Scientist: The target is the bacterial ribosome hibernation promoting factor: MVQSRVVNLNITFRNTESTEAIKTYAQEKISNCLKKYIHHDVEVYLVLLIEKNRHIADISFHVDGADFTCKEESENLYASIDKLVSALGNQMRKHKEKLTSHHAQR

The starting nanobody, numbered sequentially along its chain, is: QVQLVESGGGVVQAGGSLRLSCAASGSTSGIYAMAWYRQAPGNVRRLVAAIRLDDGKANYEDSVRGRFTISRDNAENTVSLQMNSLKPEDTAIYYCNVLFLDPDDGPFKFSWGQGTQVTVSS

Colleague: All structures and binding changes here are computed predictions, not measurements.

Scientist: Estimate how binding responds to changing the nanobody's alanine 58 to threonine in CDR2 and proline 107 to arginine in CDR3.

Colleague: Predicted binding improves, so this mutant becomes the parent, the design to beat. Position 58 has no lasting target contact either way. Arg107, unlike the proline, lies against target Lys71, although both are positive, and the binder's Leu101 loses target Arg14. These contacts don't readily explain the gain.

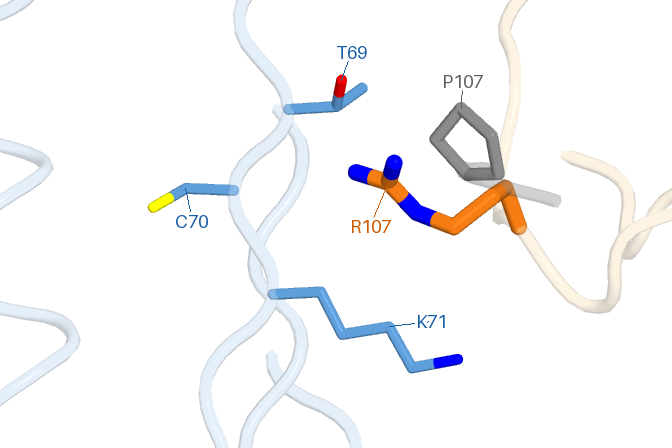
Proline 107 to arginine near target Thr69, Cys70 and Lys71, with the old side chain gray, the new one orange and target residues blue. Dashes in these pictures mark polar contacts in a single prediction; some don't hold up in repeat predictions, and the text doesn't count them.

Scientist: Do aspartate 54 to glutamate in CDR2 and arginine 107 to proline make the association less stable?

Colleague: Yes, it is predicted to be less stable, and the parent stays. Glu54 hydrogen-bonds to target Thr12, and the binder's Leu101 and Phe108 gain packing. But where Arg107 rests on target Lys71, proline only grazes it and Asp58. That loss may outweigh the gains, though this mutant can't separate the changes.

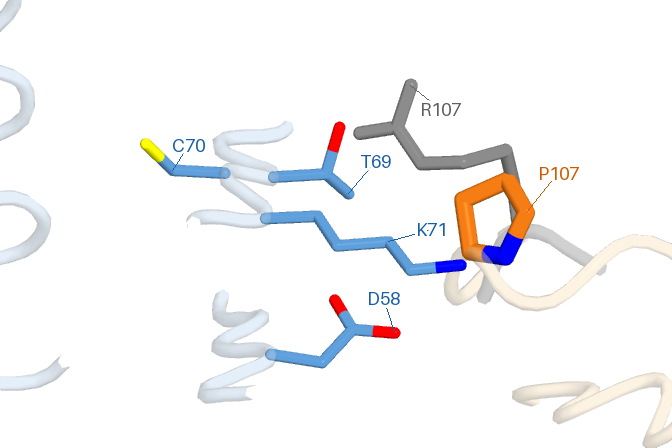
Arginine 107 to proline, with target Asp58, Thr69, Cys70 and Lys71.

Scientist: Will the target be bound less tightly after asparagine 59 to tyrosine in CDR2 and phenylalanine 110 to leucine in CDR3?

Colleague: Yes, less tightly in the prediction, so neither is kept. Asn59 hydrogen-bonds to target Arg5 and Glu43, and tyrosine trades those bonds for one to Asp41. Leu110 keeps target Phe61 and Asp67 and adds Tyr45 and His62, but loses Ser60. Either the altered hydrogen bonds or the missing flat ring could be responsible.

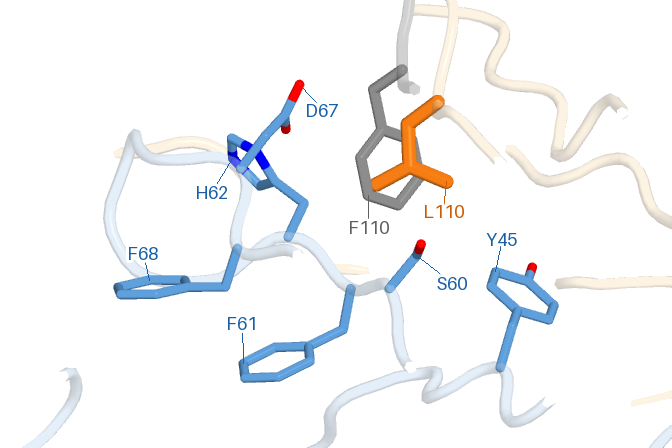
Phenylalanine 110 to leucine among target Tyr45, Ser60, Phe61, His62, Asp67 and Phe68.

Scientist: What do you estimate for tyrosine 32 to tryptophan in CDR1 with arginine 52 to tyrosine in CDR2?

Colleague: Binding is expected to weaken, and the parent stands. Trp32 extends from target Thr12 to Arg14 and Val47. Tyr52 keeps the arginine's packing on target Asn10, adds Tyr45, and hydrogen-bonds to Asn10 and Glu43. The contacts grow richer, so they don't account for the decline.

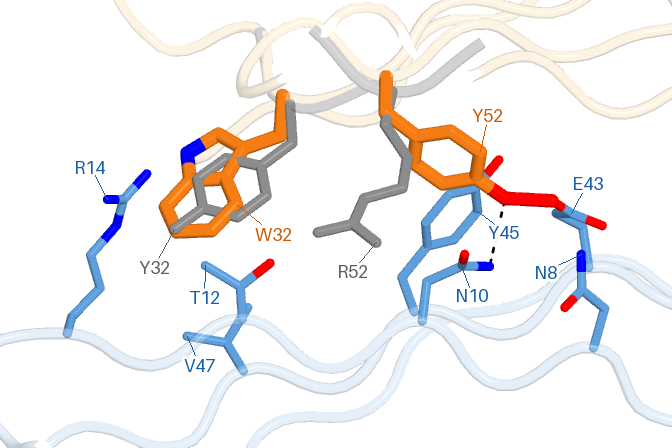
Arginine 52 to tyrosine and tyrosine 32 to tryptophan, with target Asn8, Asn10, Thr12, Arg14, Glu43, Tyr45 and Val47.

Scientist: Does aspartate 54 to glutamate alone destabilize the association?

Colleague: No, the modelled association becomes more stable, making this the new parent. Aspartate has no consistent target contact, while glutamate, one carbon longer, reaches the hydroxyl-bearing target Thr12 for a hydrogen bond. This also points to the return of Pro107 as the cost in the earlier pair.

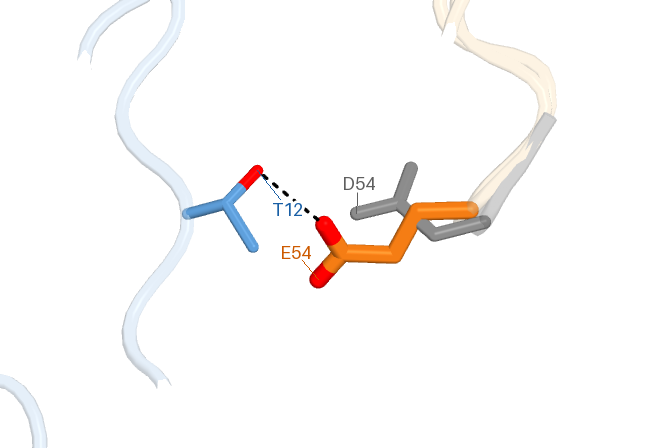
Aspartate 54 to glutamate beside target Thr12.

Scientist: Is the target held less tightly after tyrosine 32 to isoleucine and phenylalanine 110 to tyrosine?

Colleague: Yes, far less tightly by prediction, so both are dropped. Tyr32 lies on target Thr12 and Val47, whereas isoleucine only brushes Val47. Tyr110 hydrogen-bonds to target Ser60 and the Phe61 backbone, but gives up the phenylalanine's packing on Tyr45 and Ser60. Hydrogen bonds may be a poor exchange for that fit, though neither change is isolated.

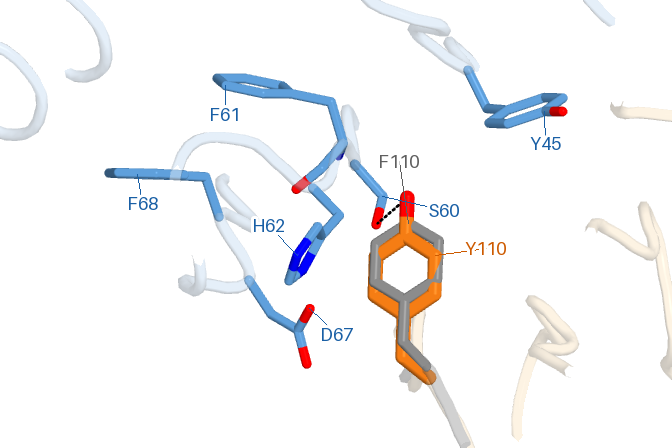
Phenylalanine 110 to tyrosine, with target Tyr45, Ser60, Phe61, His62, Asp67 and Phe68.

Scientist: Do you expect leucine 53 to valine in CDR2 and leucine 99 to phenylalanine in CDR3 to improve, impair or maintain binding?

Colleague: They are predicted to improve it, and both pass into the new parent. Neither residue at 53 settles against the target. Phe99 keeps the leucine's contacts with target Tyr45 and Ser60 and adds Val47, while the binder's Arg46 loses a salt bridge to target Asp64. A broader ring covering these strand residues is a plausible reason, but Val53 may contribute indirectly.

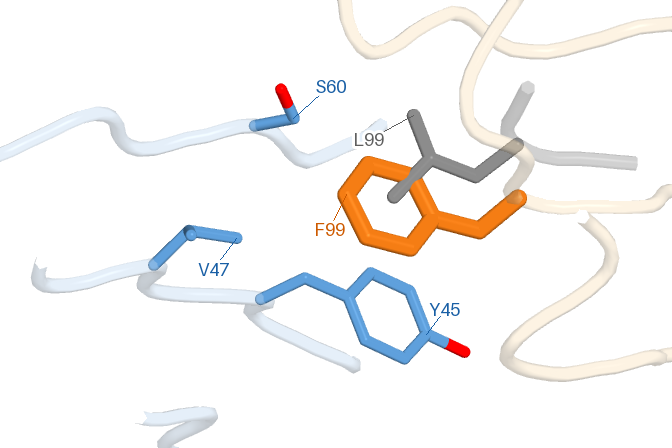
Leucine 99 to phenylalanine against target Tyr45, Val47 and Ser60.

Scientist: Does tyrosine 32 to leucine make the complex less stable?

Colleague: No, computed stability is about the same, and the parent stays. Leucine gives up the packing on target Thr12 and only skims Arg14 and Val47. The tyrosine's contact seems to matter little here.

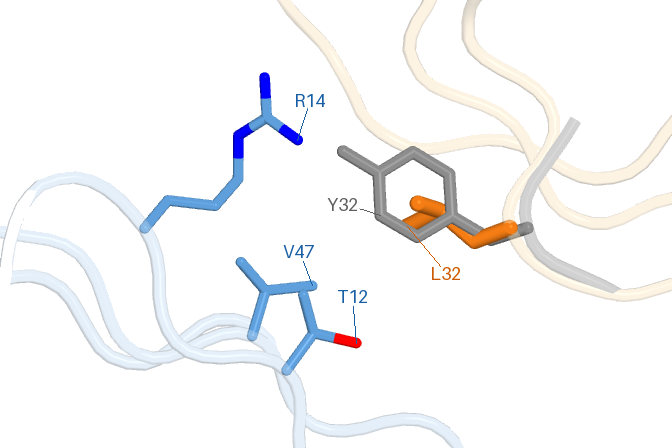
Tyrosine 32 to leucine near target Thr12, Arg14 and Val47.

Scientist: Will binding be looser after leucine 101 to tyrosine in CDR3?

Colleague: No, it is modelled as about equally tight, so Leu101 remains. Both side chains make only glancing contact with target Arg14. An aromatic ring can stack on arginine, but this one apparently doesn't engage it enough to help.

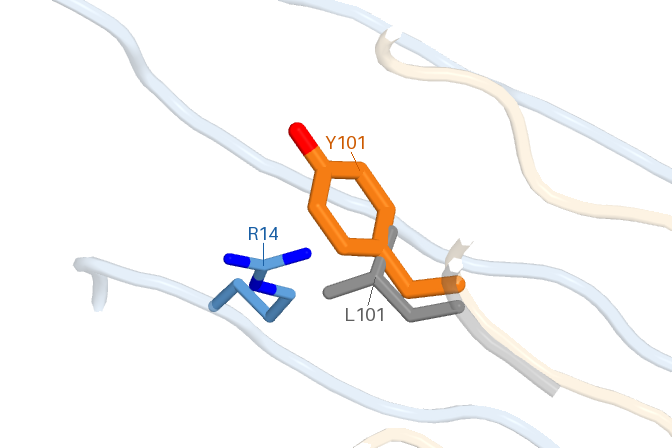
Leucine 101 to tyrosine beside target Arg14.

Scientist: Estimate the effect of asparagine 59 to tryptophan.

Colleague: It impairs predicted binding and isn't kept. Tryptophan still touches target Asn8 and adds Asp41, but loses the hydrogen bond to Glu43. The binder's Val44 and Arg52 also come away from target Asp64 and Asn10, respectively. Tyrosine here loses the same bond, suggesting that a small polar side chain suits this spot better than a bulky ring.

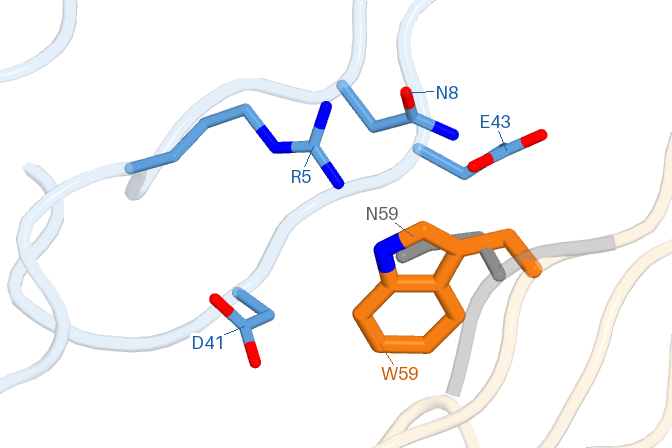
Asparagine 59 to tryptophan, with target Arg5, Asn8, Asp41 and Glu43.

Scientist: Is the association less stable with glycine 106 to leucine in CDR3?

Colleague: No, predicted stability hardly moves, and the parent is retained. Neither residue makes a persistent target contact, so the added hydrophobic bulk seems to have nothing to cover. Elsewhere, the binder's Glu61 comes to rest on target Asp41.

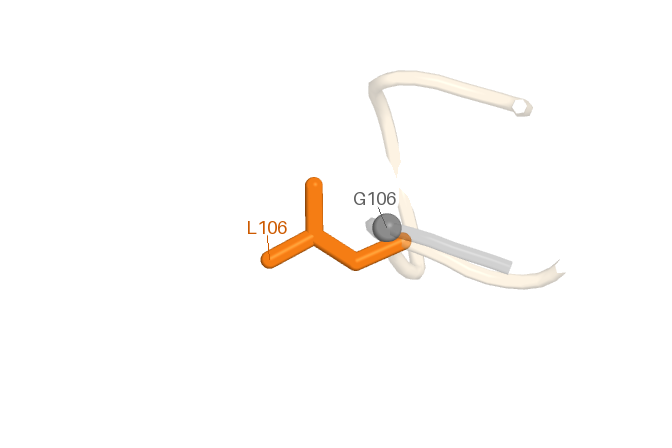
Glycine 106 to leucine, with no target residue close enough to draw.

Scientist: Will the target be bound less tightly after tyrosine 32 to alanine?

Colleague: No, about as tightly in the prediction, so the parent stays. Alanine loses target Thr12, but CDR3 picks up contacts: Leu101 packs against target Arg14, the Gly106 backbone hydrogen-bonds to it, and Arg107 forms a salt bridge with target Asp58. These may compensate, although the leucine mutant also suggests the ring is dispensable.

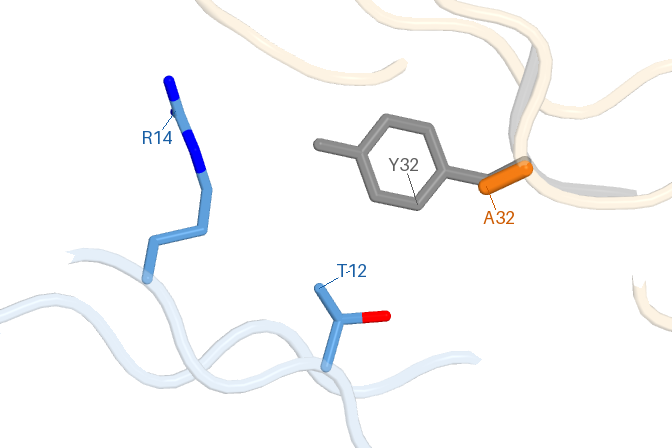
Tyrosine 32 to alanine near target Thr12 and Arg14.

Scientist: How do you expect binding to fare with leucine 101 to tyrosine plus phenylalanine 110 to threonine?

Colleague: Predicted binding is much weaker, and neither is kept. Tyr101 now lies against target Arg14. Phe110 spans target Tyr45, Ser60, Phe61 and Asp67, while the small threonine just grazes Ser60 and Asp67. Since Tyr101 alone is neutral, losing the ring at 110 is the likely cause.

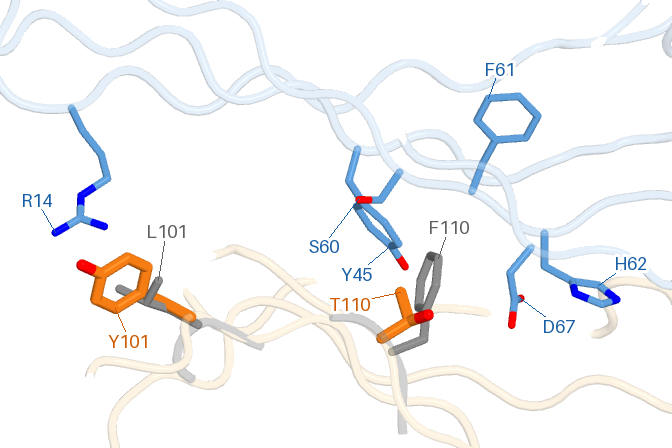
Phenylalanine 110 to threonine and leucine 101 to tyrosine, with target Arg14, Tyr45, Ser60, Phe61, His62 and Asp67.

Scientist: Do phenylalanine 99 to proline and proline 103 to leucine, both in CDR3, make the association less stable?

Colleague: Yes, far less stable as modelled, so the parent holds. Pro99 keeps target Tyr45 but loses Val47 and Ser60, and position 103 has no regular contact either way. The nanobody shifts on the target: its Phe108 gains contacts with target Tyr45 and Ser60, and its framework Trp112 loses a hydrogen bond to target Asp67. Proline is small and restricts the backbone, so I suspect position 99, though the changes come together.

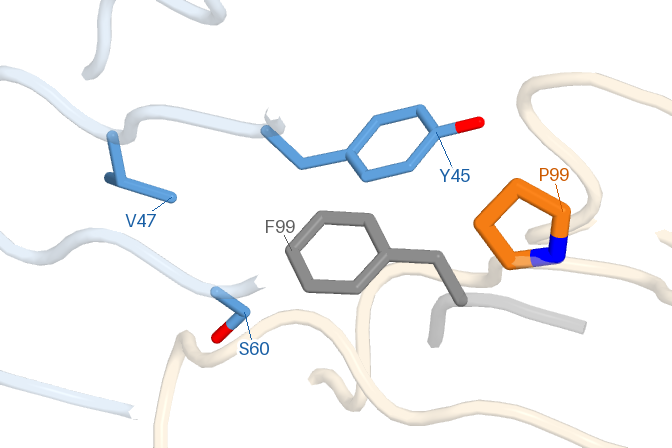
Phenylalanine 99 to proline, with target Tyr45, Val47 and Ser60.

Scientist: Does the grip on the target loosen after leucine 101 to lysine?

Colleague: No, the computed grip is about equal, and the parent is unchanged. Leucine's faint contact with target Arg14 disappears. Lysine could repel that arginine, but it is flexible and probably just stays clear.

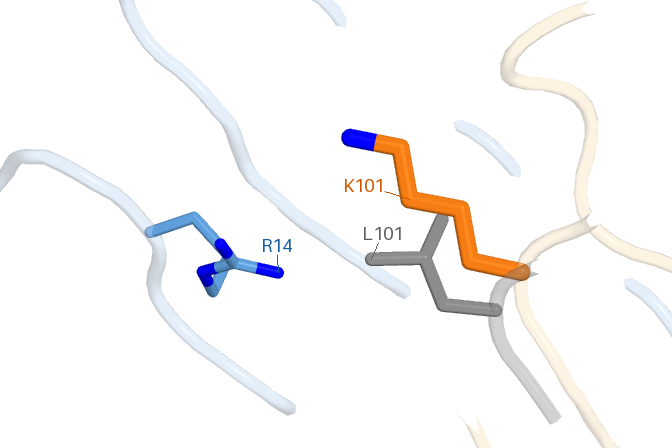
Leucine 101 to lysine near target Arg14.

Scientist: Estimate the effect of arginine 52 to tryptophan with phenylalanine 108 to glutamate in CDR3.

Colleague: Predicted binding is severely impaired, and both are discarded. In the parent, Arg52 rests on target Asn10 and Phe108 on target Val47. The mutant can't be placed reliably on the target, so its contacts are unknown. A charge against nonpolar Val47 could be costly, as could a bulky ring at 52.

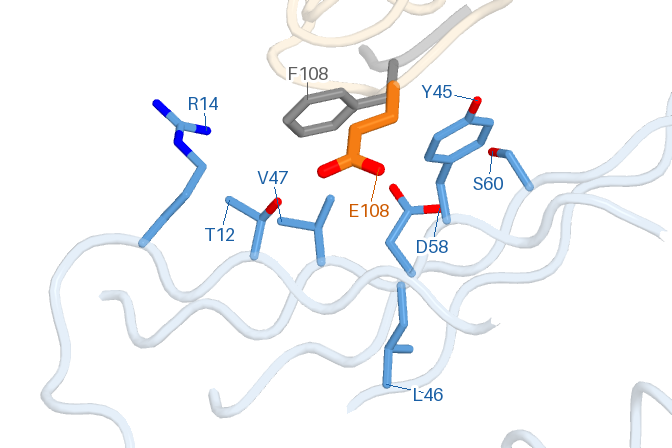
Phenylalanine 108 to glutamate, laid onto the parent's pose, with target Thr12, Arg14, Tyr45, Leu46, Val47, Asp58 and Ser60.

Scientist: Is the complex less stable after tyrosine 32 to leucine with phenylalanine 99 to proline?

Colleague: Yes, much less stable by prediction, leaving the parent in place. Leu32 scarcely reaches target Thr12. Pro99 again loses target Val47 and Ser60, and the binder's Trp112 again loses its bond to target Asp67. New hydrogen bonds from the binder's Arg46 and Arg52, to target His40 and Asn10, don't make up for it. Leu32 alone is neutral, which implicates the proline.

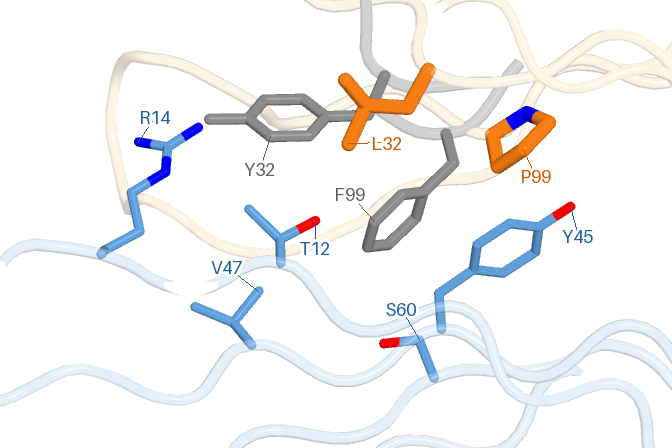
Phenylalanine 99 to proline and tyrosine 32 to leucine, with target Thr12, Arg14, Tyr45, Val47 and Ser60.

Scientist: Which design is best overall?

Colleague: The current parent, carrying leucine 53 to valine, aspartate 54 to glutamate, alanine 58 to threonine, leucine 99 to phenylalanine and proline 107 to arginine. Its predicted binding is far better than the starting design's, and its interface is modelled with confidence.

Its sequence is: QVQLVESGGGVVQAGGSLRLSCAASGSTSGIYAMAWYRQAPGNVRRLVAAIRVEDGKTNYEDSVRGRFTISRDNAENTVSLQMNSLKPEDTAIYYCNVFFLDPDDGRFKFSWGQGTQVTVSS

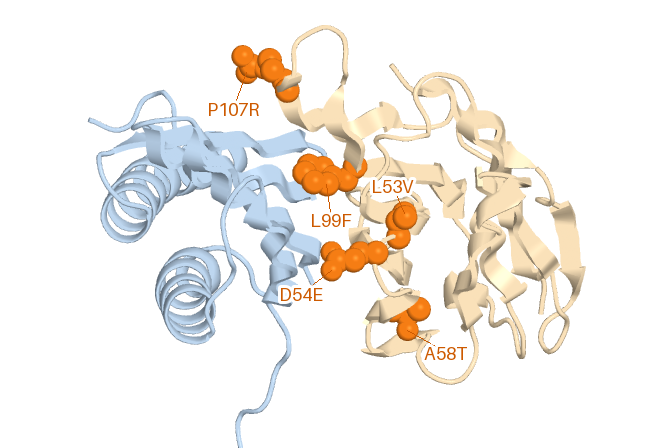
The whole final complex, with the target pale blue, the binder pale orange and side chains that differ from the start as orange spheres.

Scientist: So what does this target want from a binder?

Colleague: The predictions favor aromatic side chains laid across its strands: Phe99 on target Tyr45, Val47 and Ser60, Phe108 on Val47, and Phe110 on Tyr45, Ser60, Phe61 and Asp67. Alongside them, the framework's Tyr37 and Trp112 rest on target His62, and Trp112 hydrogen-bonds to Asp67.

In CDR2 they favor a small polar residue at 59, bonded to target Glu43. They also prefer glutamate at 54 and arginine at 107, although neither keeps a steady contact in the final model. Positions 32, 101 and 106 tolerate the single changes tried but gain nothing from them.

The predictions argue against proline at 99, bulky rings at 59 and replacing Phe110, especially with something small. Rings at 52 and a charge at 108 also look risky, though they appear only in paired changes. Extra contacts alone don't ensure better predicted binding, particularly when they cost the packing on the target's strands.